Substitutions in a nanobody modelled against a DUF952 domain

A phenylalanine on the C-terminal strand marked the site studied here, on a DUF952 domain-containing protein from Spirosomataceae. The site also took in a helix bearing a tryptophan and the polar loop that followed it. All structures and outcomes were computed, so every statement about binding is a prediction and not a measurement.

Target sequence: MATIYHITTKDWWATFENLDYYESPTFNEETFIHLSTTEQVSGVLERYYAGQTNLLKLHVDTEKLSAALKYEQATNNEYFPHLYGRLNKSAVLVVEFI

Starting nanobody: DVQLVESGGGLVQAGGSLRLSCAASGFTLSDYSVYWGRQAPGKGREWVSGIIRHTGILAYASSVKGRFTISRDNAKNTLYLQMNNLKPEDTALYYCVKAKNPDFGFNFDFDAGYYWGQGTQVTVSS

The two are predicted to dock like this:
Amino acid sequence: MATIYHITTKDWWATFENLDYYESPTFNEETFIHLSTTEQVSGVLERYYAGQTNLLKLHVDTEKLSAALKYEQATNNEYFPHLYGRLNKSAVLVVEFI
Amino acid sequence: DVQLVESGGGLVQAGGSLRLSCAASGFTLSDYSVYWGRQAPGKGREWVSGIIRHTGILAYASSVKGRFTISRDNAKNTLYLQMNNLKPEDTALYYCVKAKNPDFGFNFDFDAGYYWGQGTQVTVSS
Repeated sequence: MATIYHITTKDWWATFENLDYYESPTFNEETFIHLSTTEQVSGVLERYYAGQTNLLKLHVDTEKLSAALKYEQATNNEYFPHLYGRLNKSAVLVVEFI
Repeated sequence: DVQLVESGGGLVQAGGSLRLSCAASGFTLSDYSVYWGRQAPGKGREWVSGIIRHTGILAYASSVKGRFTISRDNAKNTLYLQMNNLKPEDTALYYCVKAKNPDFGFNFDFDAGYYWGQGTQVTVSS
């Protein structure tokens, strides 16, 4: 089992409360959801979420994803997991309050 | 009528374990989002862990993730919190909490949308 992560806000997550799926705020523009490996999470928090509160870290099981997962080169020439489709909530193991 | 009765608190040394129980009556536990909350001396209330009704997704505060495990036994209508590797910072009054509306999901609002139990005291000595 390989676990990857998604950072979102409490308020945004709540808009999908009663749905079986989740979409990131930029999903409609980018067509994929940004995810992070364990080692990438701290950098994501620093670059994009510094000073923000009410954040959630979603723990995602890569083996349970229904959409295609691709590791593509992005920030700092690192390969980041990109999910091309909605995040099925059955793949979300844990919601962590950070 | 809705009742939430917590038990299992006590005094424990740092590094120790406790298992909290919440006996629920007046409603079916699996029909609602249910939570553990806590209040440390001189601090506000905070969410510790929860089970989200719609998906069954487990939720944890970062301060307890990997040390605490929430679970429920639907046959006994009981919610549990297994607390391992306890730290002095975990000292608090621990509450069992039920969303009033079955459609209420997980959130951090502490207003009138929830039933809170009386609490069980956990004290972790160094």

Residues were numbered sequentially along each chain, without an antibody numbering scheme. Initially, binder Leu58, Tyr60 and Ser62 formed backbone hydrogen bonds with the target strand at Val95 and Phe97, while CDR3 reached target Lys10, Glu17 and Phe97. A script chose the substitutions, always applying them to the parent sequence, the best design up to that round.

Round 1. L58W and A59F were made in CDR2, and D103N and F108I in CDR3. Leu58 had bonded to the backbone of target Val95, Ala59 had rested on Phe97, Asp103 had grazed Glu17 and Asn18, and Phe108 had contacted Lys10, Leu56 and Phe97. The variant was predicted to bind worse and was dropped. It could not be placed reliably, perhaps because the larger CDR2 side chains disturbed the strand pairing.

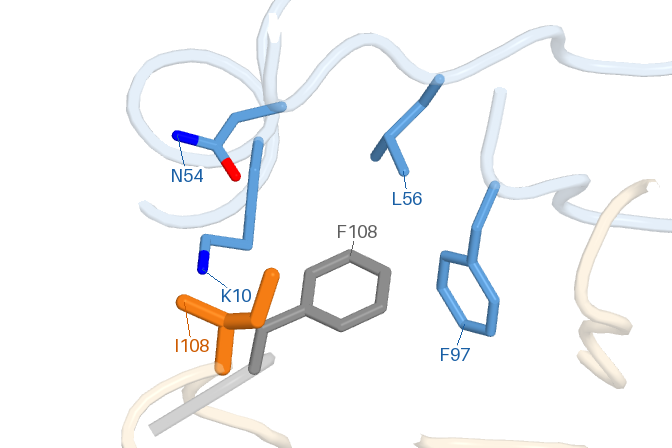
F108I overlaid on the earlier pose near target Lys10, Leu56 and Phe97, with the old side chain gray, the new one orange and target residues blue. Throughout, dashed lines are the polar contacts of just the one model drawn; the text goes by what most predictions agree on, which may be fewer bonds.

Round 2. I52L and H54K altered CDR2, where Ile52 had brushed target Glu17 and His54 had lain against Asn18. The calculation favored the pair, which entered the parent sequence. Leu52 now lightly touched target Trp13, and Lys54 kept the Asn18 contact. A flexible, positive side chain may have suited this acidic loop, although the two substitutions were not tested separately.

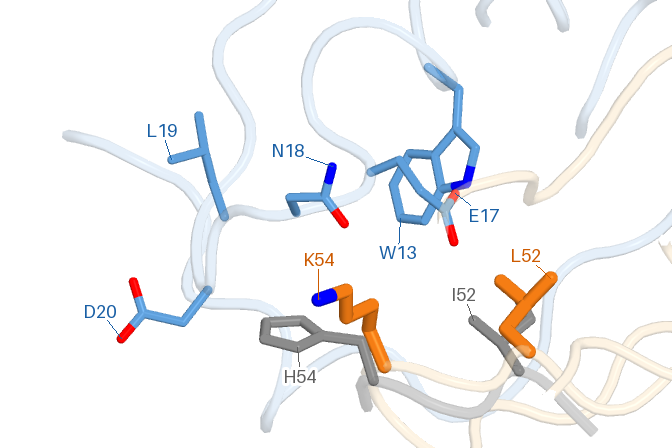
H54K and I52L beside target Trp13, Glu17, Asn18 and Asp20.

Round 3. I57R, A59L and F104Y were combined. Ile57 had sat against target Val92, Val94 and Val95, Ala59 against Val95 and Phe97, and Phe104 at the edge of Glu17. The result was a far poorer predicted binder, with no dependable pose. A charge among the valines and added bulk beside Phe97 were both plausible causes.

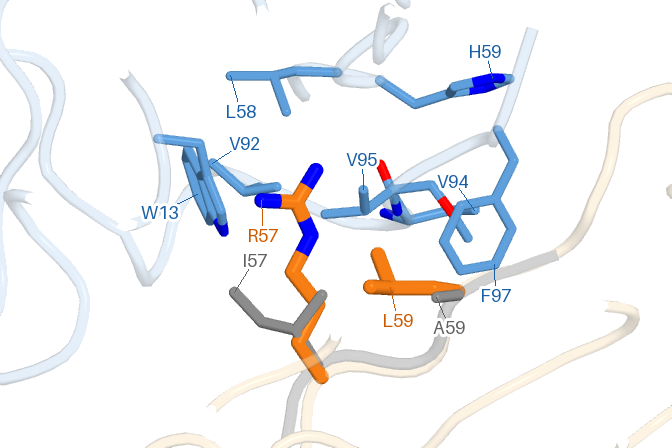
I57R and A59L overlaid on the earlier pose near target Val92, Val94, Val95 and Phe97.

Round 4. I57Y replaced the isoleucine on the same target valines, and D103E lengthened an acid that had only skirted Glu17 and Asn18. This combination was strongly disfavored by the calculation and gave no trustworthy complex. A broad aromatic ring may have fitted the valine surface less well than a compact aliphatic group.

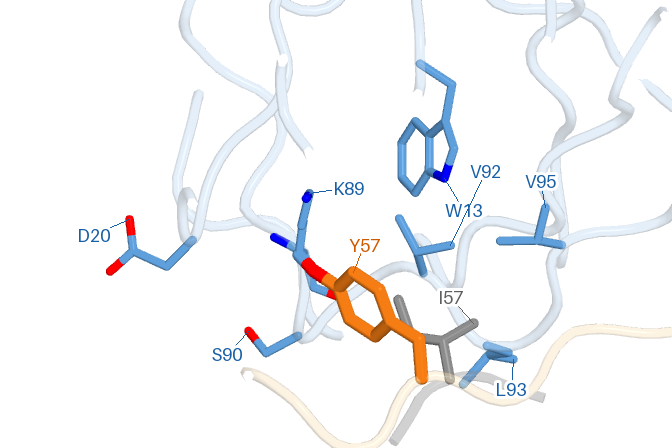
I57Y with target Trp13, Lys89, Val92 and Val95.

Round 5. K54R, I57R and F108L changed residues that had contacted, respectively, target Asn18, the valine patch, and Lys10 with Asn54. Predicted binding was much worse, and the pose was uncertain. Arg57 was shared with round 3, which cast suspicion on it without isolating its effect.

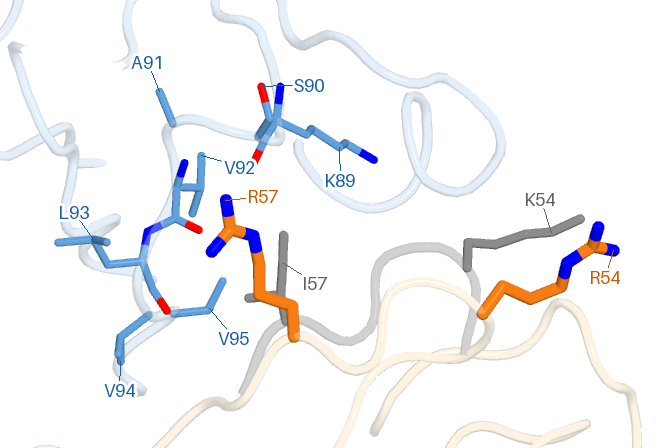
I57R and K54R overlaid on the earlier pose near target Lys89, Val92, Val94 and Val95.

Round 6. D103G, F106I and N107G reduced side-chain size in CDR3. Asp103 had been marginally close to target Glu17 and Asn18, Phe106 had covered Trp13, Leu56, Val95 and Phe97, and Asn107 had lacked a lasting contact. The set was computed to be favorable and joined the parent sequence. Ile106 retained target Trp13, Leu56 and Phe97, Gly103 stayed by the loop, and Gly107 grazed Lys10 and Asp11, while binder Phe108 lost its Lys10 contact. The glycines may have let CDR3 settle more easily around a still hydrophobic residue 106.

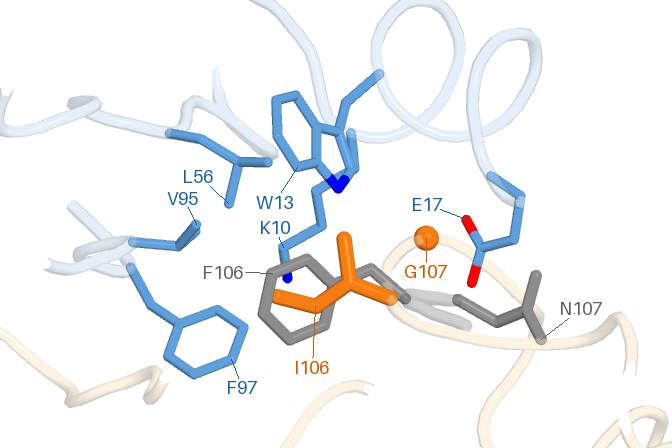
F106I and N107G near target Lys10, Trp13, Leu56 and Phe97.

Round 7. I57L, L58W, G103L and I106V were introduced together. Ile57 had contacted target Lys89, Val92 and Val94, Leu58 had paired with Val95, Gly103 had brushed Glu17 and Asn18, and Ile106 had met Trp13, Leu56 and Phe97. The calculation heavily disfavored the variant and left its placement unresolved. Reshaping both hydrophobic contacts at once may have loosened the fit, though Trp58, also present in round 1, could have contributed.

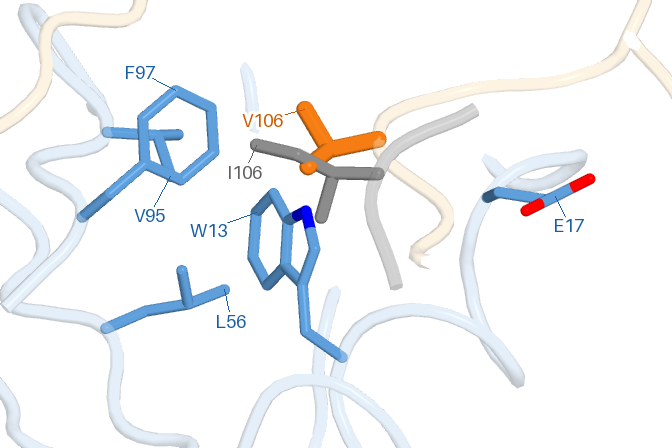
I106V beside target Trp13, Leu56, Val95 and Phe97.

Round 8. N101D, F104V, F108A and D111N all fell in CDR3. Phe104 had lightly touched target Glu17, and the other old residues had made no persistent contact. A better predicted binder emerged and became the parent sequence. Val104 still grazed target Glu17, Ala108 came just within reach of Asp11 and Asn54, and Asp101 and Asn111 stayed clear of the target. Binder Ser33 gained a hydrogen bond to Glu17. Removing two little-used aromatic rings may have helped the loop to seat, but no substitution could be credited alone.

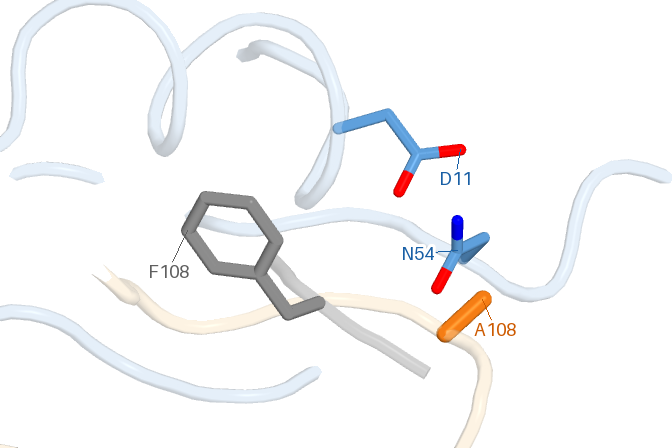
F108A near target Asp11 and Asn54, with the old binder overlaid on the new pose.

Round 9. R53Y replaced an arginine hydrogen-bonded to target Asn18, and G107E a glycine at the margin of Lys10 and Asp11. The variant was predicted to bind far worse. Neither new residue held a contact with the target. Loss of the arginine's bond, or an acid introduced where target Asp11 had been close, could have been responsible.

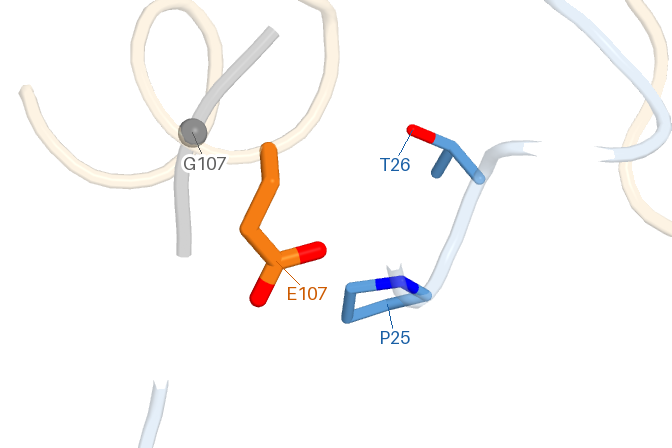
G107E with target Pro25 and Thr26, the old binder overlaid on the new pose.

Round 10. L52F, T55Q and A108Y enlarged three side chains. Leu52 had leaned on target Trp13, Thr55 on Lys89, and Ala108 had scarcely reached Asp11 and Asn54. The change was computed to be highly unfavorable, and no credible pose was obtained. Crowding was one possible reason, although earlier designs had accommodated phenylalanine at 108.

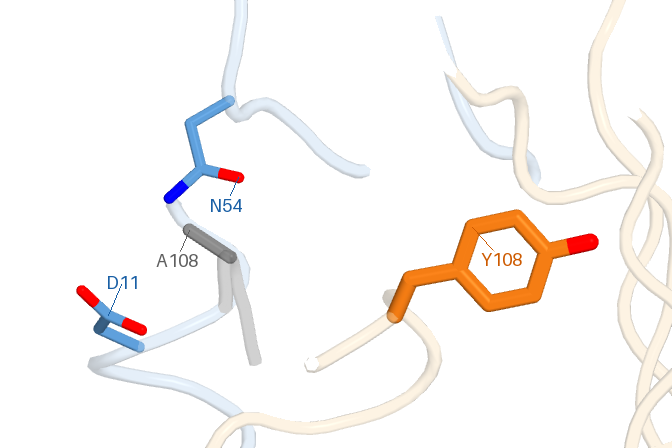
A108Y overlaid on the earlier pose near target Asp11 and Asn54.

Round 11. P102F and I106Y placed aromatic rings in CDR3, where Pro102 had skimmed target Glu17 and Asn18 and Ile106 had contacted Lys10 and Phe97. This was a much poorer predicted binder, without a settled position on the target. Since phenylalanine had once fitted at 106, size alone was a weak explanation. The tyrosine hydroxyl or the loss of proline's backbone constraint may have mattered.

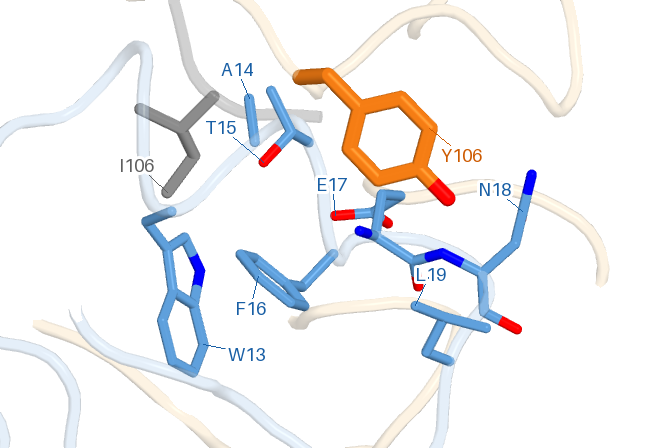
I106Y overlaid on the earlier pose near target Trp13, Ala14, Glu17 and Asn18.

Round 12. S33E, in CDR1, and G103E added acids. Ser33 had hydrogen-bonded to target Glu17, and Gly103 had lain loosely by Glu17 and Asn18. Predicted binding was essentially unchanged, and the parent sequence was kept. Glu33 sat near the like charge of target Glu17, while Glu103 remained peripheral. Binder Tyr35 gained contact with target Phe97 as Ala61 lost it, and Ile106 reached target Ala14. These adjustments may have offset the repulsion.

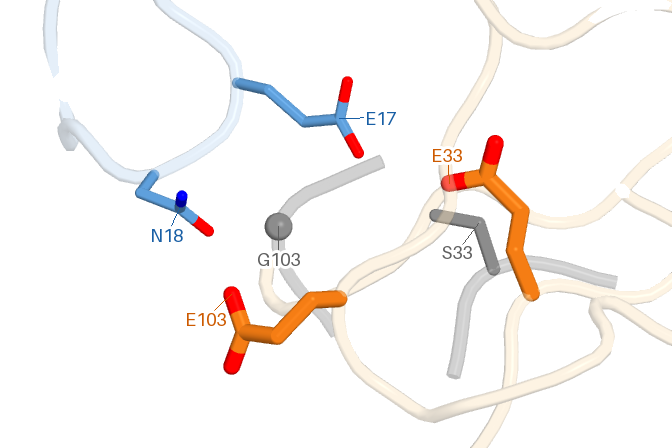
G103E and S33E beside target Glu17 and Asn18.

Round 13. S33D, G103Y and G107H replaced the serine bonded to target Glu17 and the glycines bordering Glu17 and Asn18, and Lys10 and Asp11. The calculation strongly disfavored them and produced no reliable pose. An acid at 33 had just been tolerated, so the rings replacing the glycines were perhaps the likelier cause.

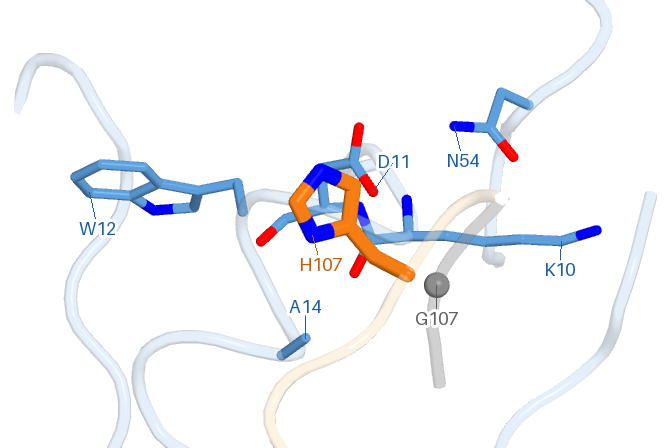
G107H overlaid on the earlier pose near target Lys10, Asp11 and Asn54.

Round 14. S33H was paired with A59V. Ser33 had bonded to target Glu17, and Ala59 had nestled against Val95 and Phe97. Binding was predicted to be far worse, with the complex poorly defined. As in rounds 1 and 3, residue 59 had grown, suggesting little room against the strand, though His33 could not be excluded.

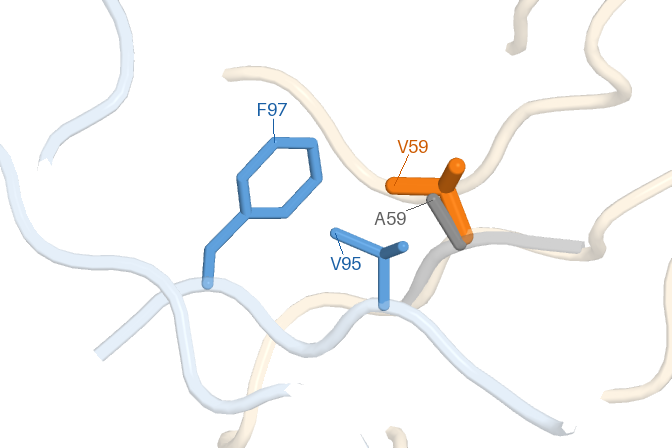
A59V against target Val95 and Phe97.

Round 15. G56N in CDR2 and A112T in CDR3 changed residues that had made no sustained contact with the target. The variant was predicted to bind better and was adopted as the parent sequence. Neither new side chain engaged the target. Elsewhere, Ile57 gained contact with target Lys89, and the Ile106 backbone hydrogen-bonded to Glu17, while the Ser33 bond was lost. The contacts did not clearly explain the gain, which may have reflected a shift in loop conformation.

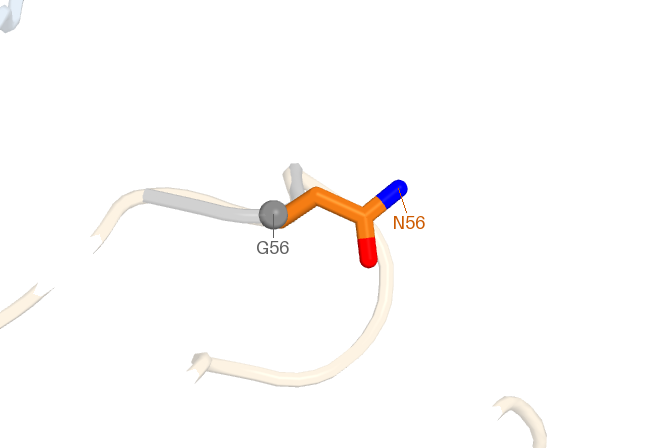
G56N, with no target residue near enough to be drawn.

Round 16. T55I, I57T, G103Y and G107A were combined. Thr55 had touched target Lys89, Ile57 had contacted Lys89, Val92 and Val94, the Gly103 backbone had bonded to Asn18, and Gly107 had grazed Lys10 and Asp11. The set was computed to be very unfavorable, and its pose was unreliable. Threonine offered the valines less nonpolar surface, and replacing the glycines may have strained CDR3.

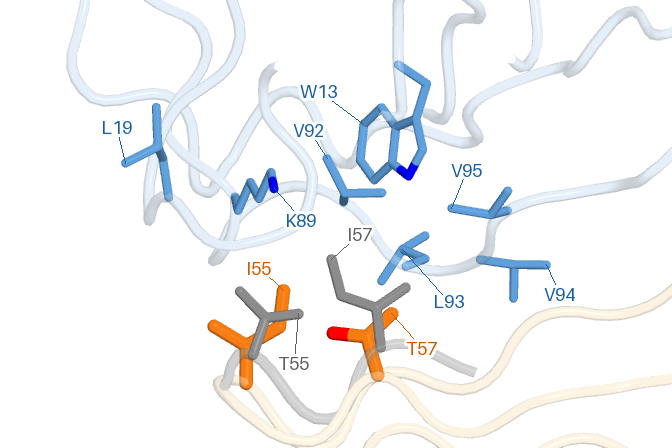
I57T and T55I overlaid on the earlier pose near target Lys89, Val92 and Val94.

Round 17. R53S, I57W and G103E altered two residues hydrogen-bonded to target Asn18, Arg53 and Gly103, along with the isoleucine on Lys89, Val92 and Val94. The outcome was a far poorer predicted binder that could not be positioned with confidence. Glu103 had been tolerated in round 12, which pointed tentatively to the shortened residue 53 or the bulky indole at 57.

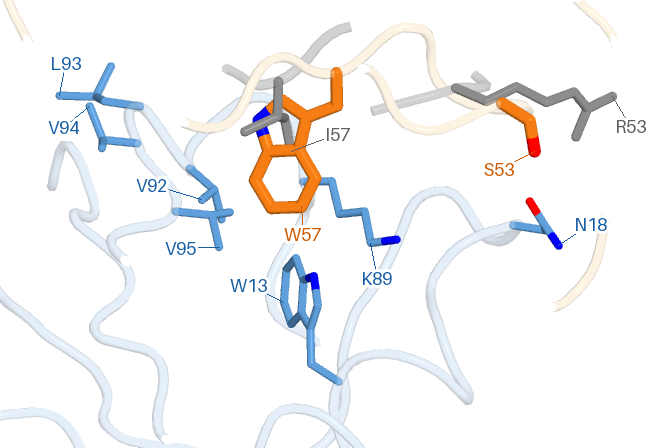
I57W and R53S with target Asn18, Lys89, Val92 and Val94.

The best design was that of round 15, which carried the substitutions of rounds 2, 6, 8 and 15. It was predicted to bind far better than the starting nanobody, and its interface was modelled with confidence.

Final nanobody: DVQLVESGGGLVQAGGSLRLSCAASGFTLSDYSVYWGRQAPGKGREWVSGILRKTNILAYASSVKGRFTISRDNAKNTLYLQMNNLKPEDTALYYCVKAKDPGVGIGADFNTGYYWGQGTQVTVSS

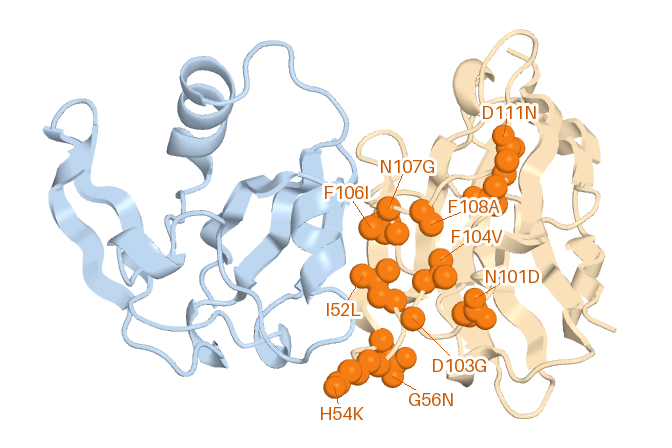
The final complex, with the target pale blue, the binder pale orange and side chains differing from the start as orange spheres.

The predictions favored a binder that paired with the target's C-terminal strand through the backbones of Leu58, Tyr60 and Ser62, with Ser62 and Lys65 also meeting target Glu96. Target Phe97 was surrounded by binder Trp47, Ala59, Ala61 and Ile106. The preferred side chains were a small one at 59, isoleucine at 57 for target Lys89, Val92 and Val94, threonine at 55 beside Lys89, and aliphatic groups at 52 and 106 for Trp13. The target's polar loop was best served by hydrogen bonds, from Arg53, Lys54 and the Gly103 backbone to Asn18, and from the Ile106 backbone to Glu17.

The calculation also favored small residues around Ile106, notably Gly107 and Ala108. It disfavored every variant that replaced Ile57, Arg53, Thr55 or Gly107, enlarged Ala59, put tryptophan at 58, or put leucine or tyrosine at 103. Because substitutions always came in groups, these cautions rested on recurring patterns rather than isolated effects.